# Designing a minibinder against shikimate kinase

Target, shikimate kinase from Bacillota: MLIALIGDSCTGKSSIAEQLRSSMAATVFSGKDYLRLAKDETTAAALFKEQLAAAVAGGAIVYVISEPEQLDLLPKGALRVLVTASLETIQRRFTERMHGTLPAPVADMLKRKHGRFEAGEYALRIDTDQMSAAEACSRILSISLQDKAE

Starting minibinder: MSKRAIIEIQDLLIEIIEKRGKPEGLEFIKDFFDDFEPDPKEIKIFKEIIKSDPDLSEDDKKKLLKLLDKLQ

This is the structural model for those sequences.
């Protein structure tokens, strides 16, 4: 099973991924972690694509995606989950990570990048303004079981 | 573009954070690289944070600044 958690930074994707890791014994990759698979970037990407494709057929991988170019690594059959939060929530969560300060250029960057993934096609859309990570994990697992029954 | 430098920056930041506890500016930069590739404006901000960090050794500053240059 391959689950892609897709969305802007600080939408709560990492908390959901941790819940899925615990519930499924899944391997979690985030962003550019796949570059650790080999010294050569092209080789690392190829090895990662092979692992993702194998996970569609069996096993369990969660891939956390925050940059649009990372979508190109996904094979057919990945369960695509959009994770959103309001810009206000994203900026607040980022400020908390930064111990109470949010530099204006970073706030502007978050605003410019907000909503970049919303136009895509997803099996599930999760708004973490409204839904906890545990509830989101349960929703994702429920849909995964339906896909297996088909 | 050297996406490899991002991994090297993350590894060095993890090592520094583990050795010295939790320097606030470095945790921010580490958390940023988990989610983003920085653009040139963001790289400039990170360089300023690193240069002004009171707890970072000059050797560690030099290593981090050299790796950030590889992203440009």
């Amino acid at each position: 099973m391959l689950i892609a958690l897709i969305g802007d930074s600080c939408t709560g994707k990492s908390s959901i991924a941790e819940q899925l890791r615990s519930s499924m014994a899944a391997t979690v990759f985030s962003g550019k972690d796949y570059l650790r698979l080999a010294k050569d970037e092209t080789t690392a990407a190829a090895l990662f694509k092979e692992q993702l494709a194998a996970a569609v057929a069996g096993g369990a991988i969660v891939y956390v995606i925050s940059e649009p170019e990372q979508l190109d690594l996904l094979p057919k059959g990945a369960l695509r989950v959009l994770v959103t939060a309001s810009l206000e929530t994203i900026q607040r969560r980022f400020t908390e990570r930064m111990h109470g300060t949010l530099p204006a250029p970073v706030a502007d960057m978050l605003k410019r990048k907000h909503g970049r993934f919303e136009a895509g096609e997803y099996a599930l859309r999760i708004d973490t303004d409204q839904m906890s990570a545990a509830e989101a994990c349960s929703r994702i697992l429920s849909i995964s079981l339906q896909d297996k029954a088909e | 573009m050297s996406k490899r430098a991002i991994i090297e920056i993350q590894d060095l930041l993890i090592e520094i954070i583990e050795k010295r506890g939790k320097p606030e500016g470095l945790e921010f930069i580490k958390d940023f690289f988990d989610d983003f590739e920085p653009d040139p404006k963001e790289i400039k901000i990170f360089k300023e944070i690193i240069k002004s960090d009171p707890d970072l050794s000059e050797d560690d500053k030099k290593k981090l600044l050299k790796l950030l240059d590889k992203l440009q």

All structures and binding outcomes described here were computed, and none was measured.

## Helix 2 and the adjoining loop

The first mutant was Phe33→Tyr, in the binder's helix 2. The starting design could not be placed reliably on the target, so the contacts of Phe33 were unknown. Basically, the mutation pushed predicted binding upward, and the mutant became the current lead. Tyrosine adds a hydroxyl to the ring, but Tyr33 made no consistent contact with the target, so the contacts did not explain the gain.

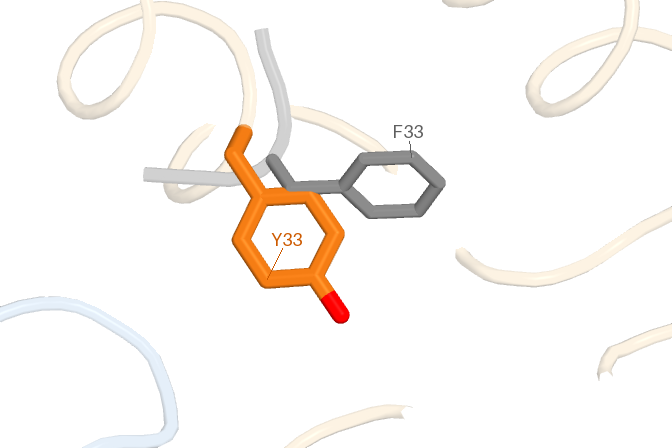
Phe33→Tyr, with the old side chain in gray and the new one in orange; target residues, blue in close-ups, are too distant to appear here. Only one of the repeated predictions is pictured each time, with dashes for its possible hydrogen bonds; a bond that most other predictions lack is treated as absent in the text.

Phe32→Leu + Glu37→Asp came next. The binder's Phe32 had rested against target Ser9, Cys10, Phe94, Met109 and Leu110, while its loop residue Glu37 lay against target Glu67 and near Glu69. In silico, predicted affinity improved over the current lead, and both mutations were kept. Leu32 touched only target Phe94, and Asp37 stayed against Glu67 but was no longer near Glu69. Binder helix 1 gained contacts with target Lys32, Asp33 and Arg36, while binder Lys30 lost a salt bridge to Asp33. A less bulky residue 32 may have let the binder settle better, or the shorter acid may have eased repulsion.

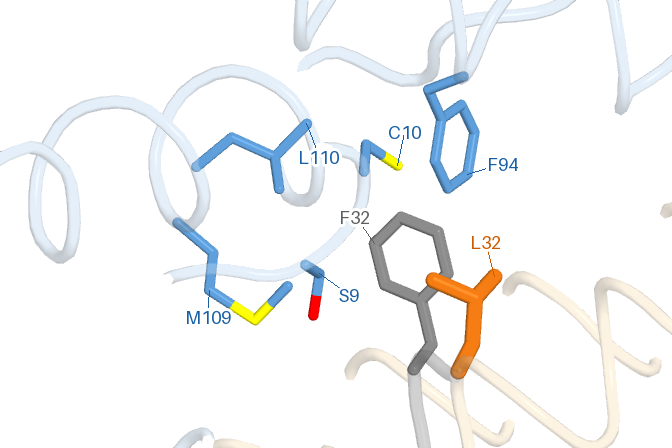
Phe32→Leu, with target Ser9, Cys10, Phe94, Met109 and Leu110.

## Helix 3 and the target's Pro105–Lys113 stretch

Lys41→Phe + Ile45→Thr altered binder helix 3, where Lys41 had no regular partner and Ile45 lay against target Val106 and Met109. Upon these mutations, the complex was predicted to form much less readily, and the current lead stood. Phe41 reached target Pro105, and Thr45 touched Pro105 and Val106 but not Met109. Binder Ile6, Gln10 and Ile29 also lost contacts. A polar threonine probably suited this hydrophobic patch poorly, although replacing the lysine could also have been costly.

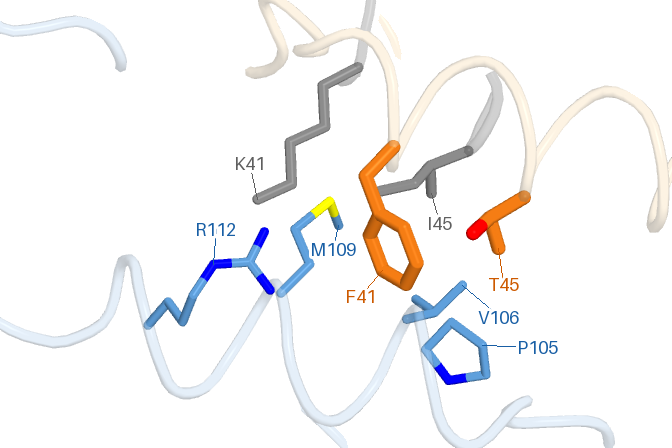
Lys41→Phe + Ile45→Thr, with target Pro105, Val106, Met109 and Arg112.

Leu32→Phe + Lys41→Gln restored the ring where the binder's leucine touched target Phe94, and removed the charge of its unpartnered Lys41. In our computational screen, the pair was predicted to weaken binding greatly, and it was dropped. Phe32 now met target Met109 and Leu110 in place of Phe94, and Gln41 found no partner. The binder shifted, and its Gln10 lost hydrogen bonds to target Asp33 and Arg36. The ring may have been too bulky for the previous arrangement, though its effect was not separated from that of Gln41.

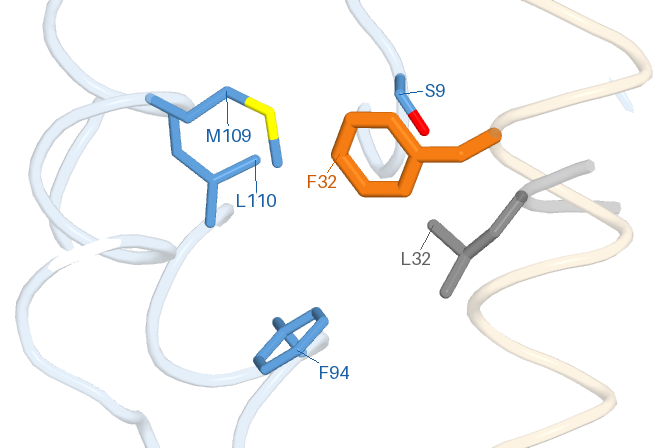
Leu32→Phe, with target Ser9, Phe94, Met109 and Leu110.

In Glu42→Ser + Pro54→Asn, the binder's glutamate had formed a salt bridge with target Lys113 while sitting near Glu67, and its loop proline had leaned on target His99. Predicted binding basically went nowhere, and neither mutation was kept. Ser42 only grazed Lys113, and Asn54 had no lasting contact. Relief from the repulsion with Glu67 may have offset the lost interactions.

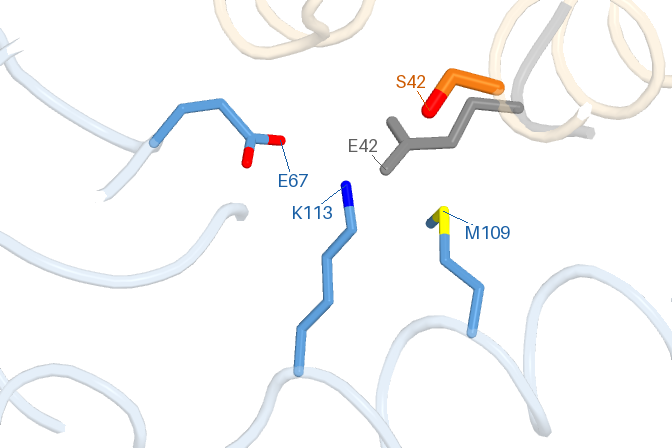
Glu42→Ser, with target Glu67, Met109 and Lys113.

## Helices 1 and 2 and their neighbors in helix 3

Ile14→Asp + Gly25→Gln changed two binder residues that only brushed the target, at Arg36 and Arg97 respectively. The mutant's computed affinity improved over the current lead, and both mutations were carried forward. Gln25 lay against target Met98 and His99 and hydrogen-bonded to the histidine, while Asp14 still only brushed Arg36. Binder Arg4 gained hydrogen bonds to the target backbone at Leu35 and Ala38, as some other helix 1 contacts lapsed. Glutamine offered reach that glycine lacks, and an acid should suit a nearby arginine, so either could have helped.

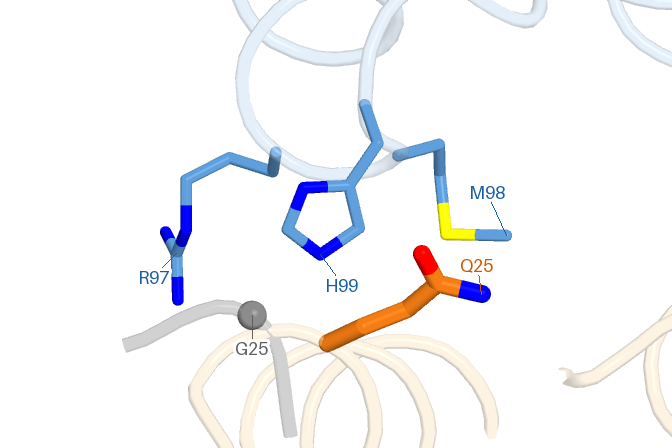
Gly25→Gln, with target Arg97, Met98 and His99.

The next mutant was Ile7→Tyr + Phe28→Trp + Asp35→Leu. Binder Ile7 had touched target Leu35 and Arg36, Phe28 had sat among target Cys10, Phe94, Arg97 and Met98, and Asp35 had hydrogen-bonded to target Ser9 and Ser66. With these changes, the modelled complex formed far less readily, and the mutant was discarded. The binder moved, and its Tyr7 met target Leu35 and Glu41. Trp28 kept only Arg97 and Met98, while the new leucine left the serines for target Met109 and Leu110. The loss of aspartate's hydrogen bonds and an oversized ring at position 28 were both plausible causes.

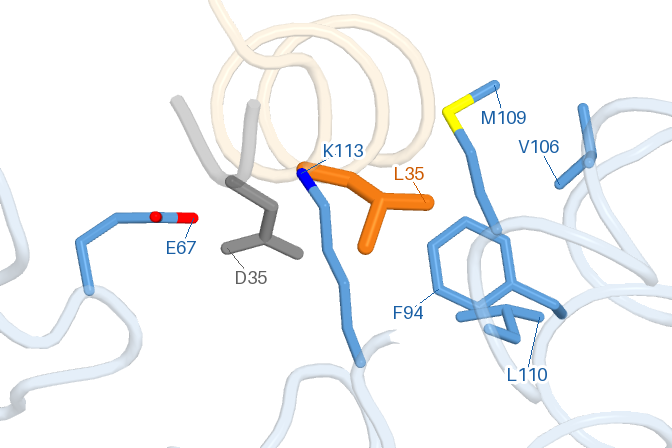
Asp35→Leu, with the old binder laid onto the new pose, and target Glu67, Phe94, Val106, Met109, Leu110 and Lys113.

Asp34→Gln + Ile45→Val followed. Binder Asp34 had touched target Gly31, hydrogen-bonded with Lys32 and sat near the like-charged Asp33, while Ile45 contacted target Pro105 and Met109. Our screen predicted weaker binding, so the current lead was retained. Gln34 kept the bonds to Lys32, touched target Ser30 and hydrogen-bonded to Asp33, and Val45 touched target Pro105, Val106 and Met109. These local contacts did not explain the decline, though binder Arg4 lost its hold on target Leu35, Ala38 and Lys39.

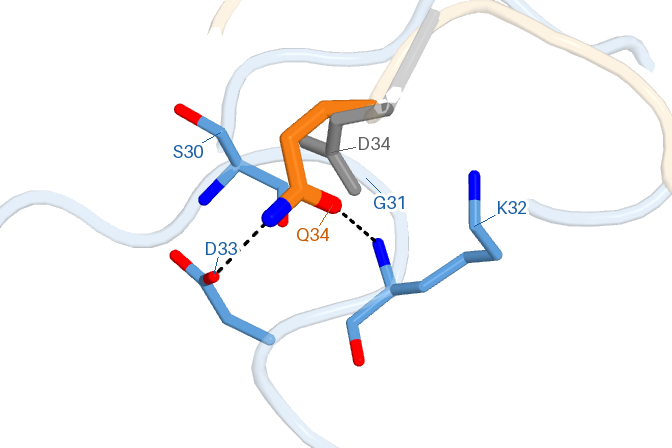
Asp34→Gln, with target Ser30, Gly31, Lys32 and Asp33.

Lys41→Arg + Ile45→Val again shortened the binder residue facing target Pro105 and Met109, this time with a charge-preserving swap at the unpartnered Lys41. Basically, the pair pushed predicted binding sharply downward, and it was set aside. Arg41 made no persistent contact, and Val45 again added target Val106. Binder Arg4 lost its contacts while Lys3 and Ile6 gained some. Nothing at the mutated sites accounted for so large a drop, although every mutant that replaced Lys41 had fared very poorly.

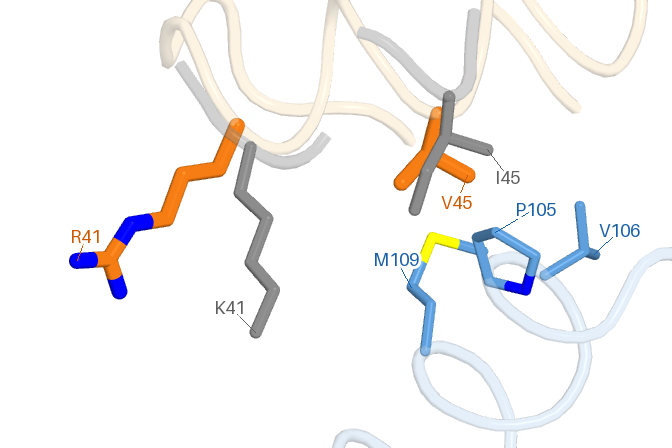
Lys41→Arg + Ile45→Val, with target Pro105, Val106 and Met109.

In Gln10→Met + Asp34→Gln + Asp53→Ser, binder Gln10 had only skimmed target Arg36, Asp34 lay along target Gly31, Lys32 and Asp33, and Asp53 had no stable contact. In silico, predicted affinity rose above that of the current lead, and all three mutations were adopted. Met10 lay against target Lys32 and Arg36, Gln34 touched target Ser30 and hydrogen-bonded to Asp33, and Ser53 grazed target Met98. Binder Lys3 took over the backbone hydrogen bonds from Arg4. Methionine may have suited the long carbon stems of the basic residues, and glutamine removed an acid from beside another acid. However, Gln34 had also appeared in a losing mutant and could not be credited alone.

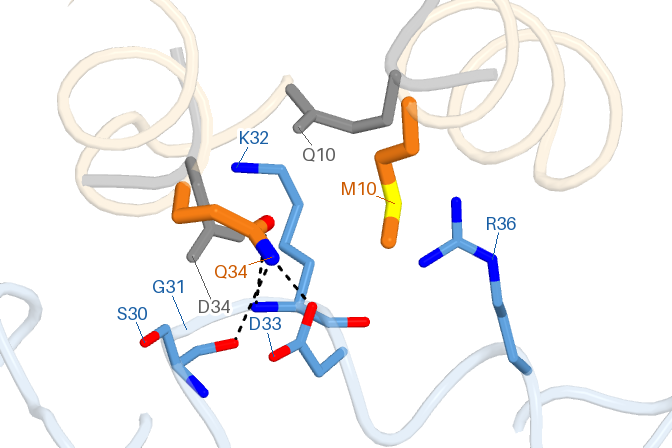
Gln10→Met + Asp34→Gln, with target Ser30, Gly31, Lys32, Asp33 and Arg36.

Gln25→Glu + Tyr33→Phe + Gln34→Asp fell entirely within binder helix 2. Gln25 had contacted target Met98 and the Arg97 backbone, Tyr33 had lain against target Lys32, and Gln34 had engaged target Ser30, Lys32 and Asp33. Upon mutation, the complex was predicted to form about as readily, and the current lead stayed. Glu25 hydrogen-bonded to target His99, and Phe33 kept a backbone hydrogen bond to Lys32 without the packing. Asp34 bonded to Ser30 but again sat near the negative Asp33. Small gains and losses may have cancelled.

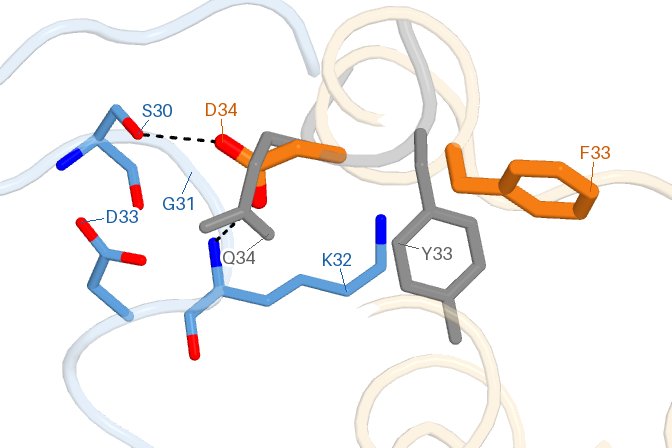
Tyr33→Phe + Gln34→Asp, with target Ser30, Gly31, Lys32 and Asp33.

Phe28→Leu + Ser53→Leu replaced the binder's ring among target Cys10, Phe94, Arg97 and Met98, along with the serine at the edge of Met98. In our screen, the pair was predicted to weaken binding substantially, and it was not kept. Leu28 no longer reached Cys10, and Leu53 made no more contact than serine had. Binder Tyr33, Asp35 and Ile45 also lost some packing. Together with the tryptophan mutant, this suggested that phenylalanine fitted the site particularly well, although neither replacement was tested alone.

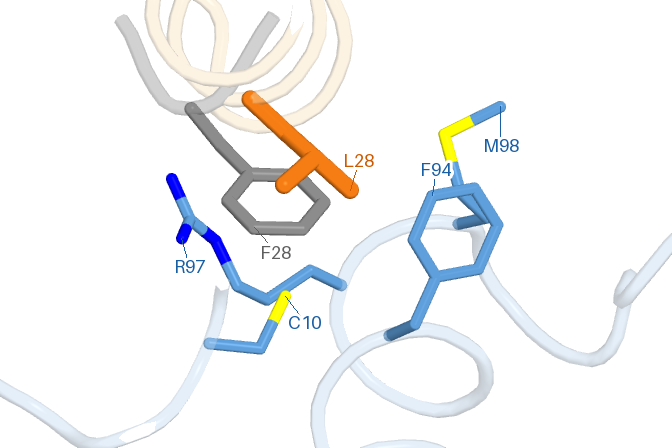
Phe28→Leu, with target Cys10, Phe94, Arg97 and Met98.

Next came Ile7→Tyr + Asp11→Tyr + Tyr33→Leu. Binder Ile7 had lightly touched target Leu35 and Arg36, Asp11 had formed a salt bridge with Arg36, and Tyr33 had engaged target Lys32. The trio basically sent predicted binding far downward, leaving the current lead in place. Tyr7 lay against Arg36, but Tyr11 found no partner and Leu33 scarcely reached Lys32. Binder Lys3 also lost its hydrogen bonds to the target backbone. Loss of the salt bridge was a likely contributor, though Tyr7 had now appeared in two large declines.

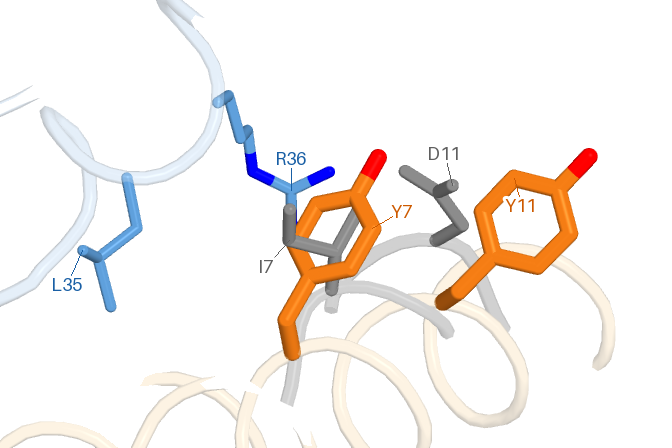
Ile7→Tyr + Asp11→Tyr, with target Leu35 and Arg36.

## Around the target's Phe94, His99 and Met109

Ile7→Val + Leu32→Met + Glu42→Asp altered a residue in each binder helix. Ile7 had brushed target Leu35 and Arg36, Leu32 had rested on target Phe94, and Glu42 had paired with target Lys113 near Glu67. In silico, predicted affinity was on par with the current lead, which was retained. Val7 lay against Leu35, Met32 touched target Ser9 as well as Phe94, and Asp42 kept the salt bridge. Each side chain preserved its chemical character, which probably explained the tolerance.

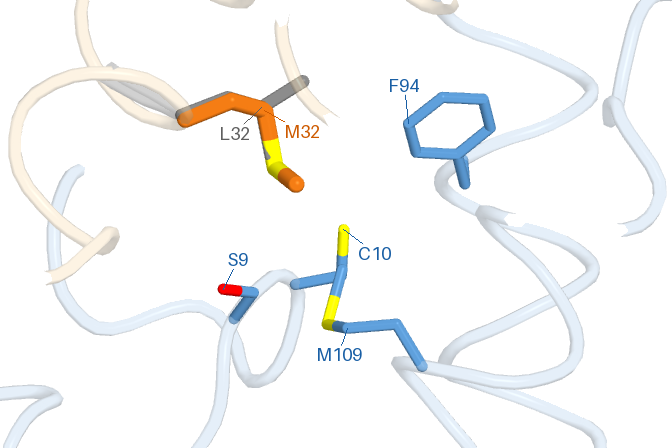
Leu32→Met, with target Ser9, Cys10, Phe94 and Met109.

Pro54→Thr changed the binder loop residue that lay against target Met98 and His99. Upon this mutation, the complex was predicted to form more readily, and the mutant became the current lead. Thr54 hydrogen-bonded to His99, and binder Gln25 also gained packing and a hydrogen bond there. The hydroxyl, perhaps helped by a freer backbone, seemed to suit the histidine. Polarity alone was probably insufficient, since asparagine here had made no lasting contact in an earlier mutant.

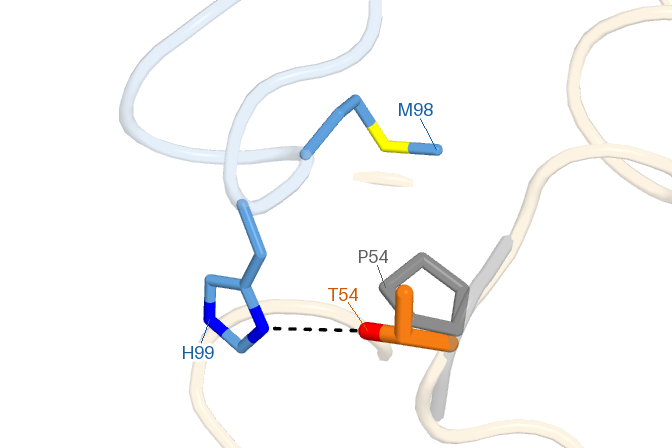
Pro54→Thr, with target Met98 and His99.

Ile45→Val was then made alone, at the binder position covering target Pro105, Val106 and Met109. Our screen predicted essentially unchanged binding, and isoleucine stayed. Val45 kept the same partners, so a slightly smaller hydrophobic residue appeared adequate. This hinted that the earlier declines involving Val45 owed more to the accompanying mutations or to the sequence background.

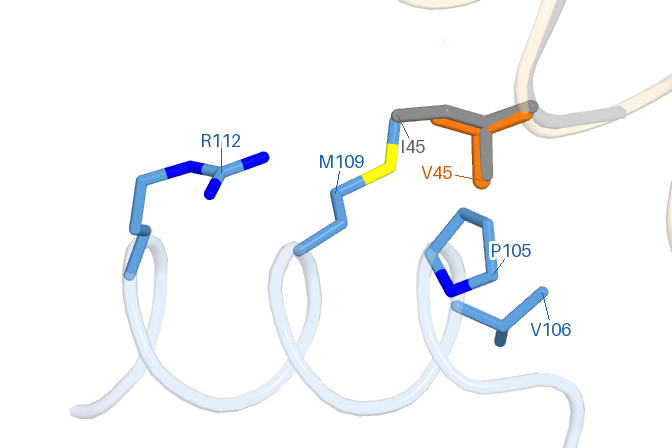
Ile45→Val, with target Pro105, Val106, Met109 and Arg112.

Leu32→Met was also made alone, replacing the binder's leucine against target Phe94. Basically, it moved predicted binding neither up nor down, and leucine stayed. Met32 kept Phe94 and added target Ser9. Binder Glu42 gained a salt bridge to target Arg112, while binder Gln34 and Ile45 lost some packing. The flexible methionine seemed to serve about as well as leucine.

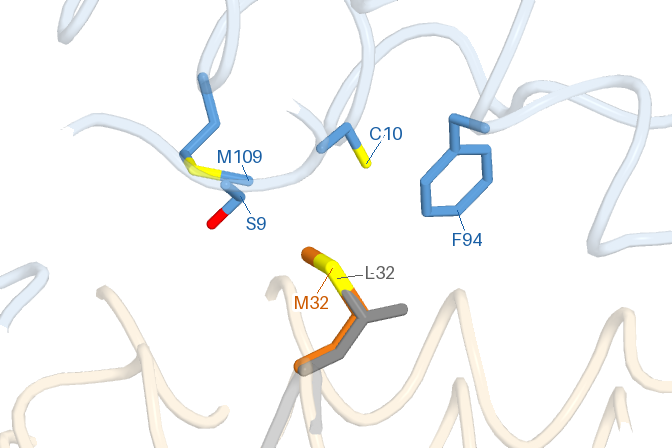
Leu32→Met, with target Ser9, Cys10, Phe94 and Met109.

## The whole interface

The best design overall carried Gln10→Met + Ile14→Asp + Gly25→Gln + Phe32→Leu + Phe33→Tyr + Asp34→Gln + Glu37→Asp + Asp53→Ser + Pro54→Thr. It was predicted to bind far better than the starting design, with a confidently modelled interface.

Its sequence: MSKRAIIEIMDLLDEIIEKRGKPEQLEFIKDLYQDFDPDPKEIKIFKEIIKSSTDLSEDDKKKLLKLLDKLQ

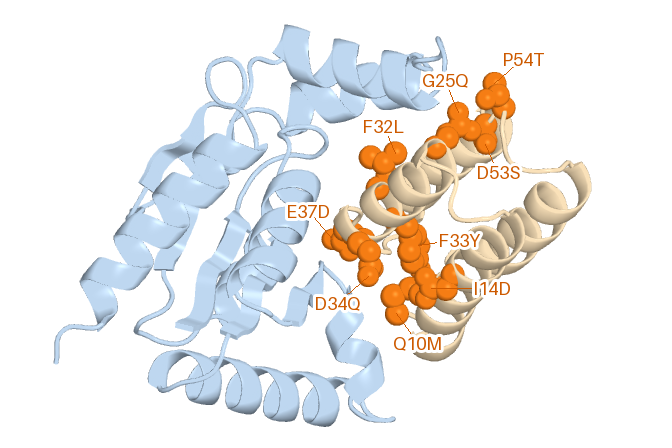
The whole final complex, with the target in pale blue, the binder in pale orange and the side chains that differ from the start as orange spheres.

The predictions favored a hydrophobic center built from suitably sized side chains. The binder's Phe28 sat among target Cys10, Phe94, Arg97 and Met98, with leucine or methionine at position 32 against Phe94 and support from binder Ile29 and Ile49. Isoleucine at position 45, or valine in the final background, covered target Pro105, Val106 and Met109.

Around that center, they favored matched polar groups. Binder Asp35 engaged target Ser9, Ser66 and Lys13, binder Asp11 and Asp14 paired with target Arg36, and binder Gln25 and Thr54 hydrogen-bonded to target His99. Binder Met10 and Tyr33 lay against target Lys32, while binder Gln34 bonded to target Asp33 and binder Lys3 to the backbone of target Leu35, Ala38 and Lys39.

The predictions argued against tryptophan or leucine at binder position 28, phenylalanine at 32, tyrosine at 7, leucine at 33, threonine at 45, and replacing Asp11, Asp35 or Lys41. Each of these cautions came from mutants with several changes, and the contacts left the one for Lys41 unexplained.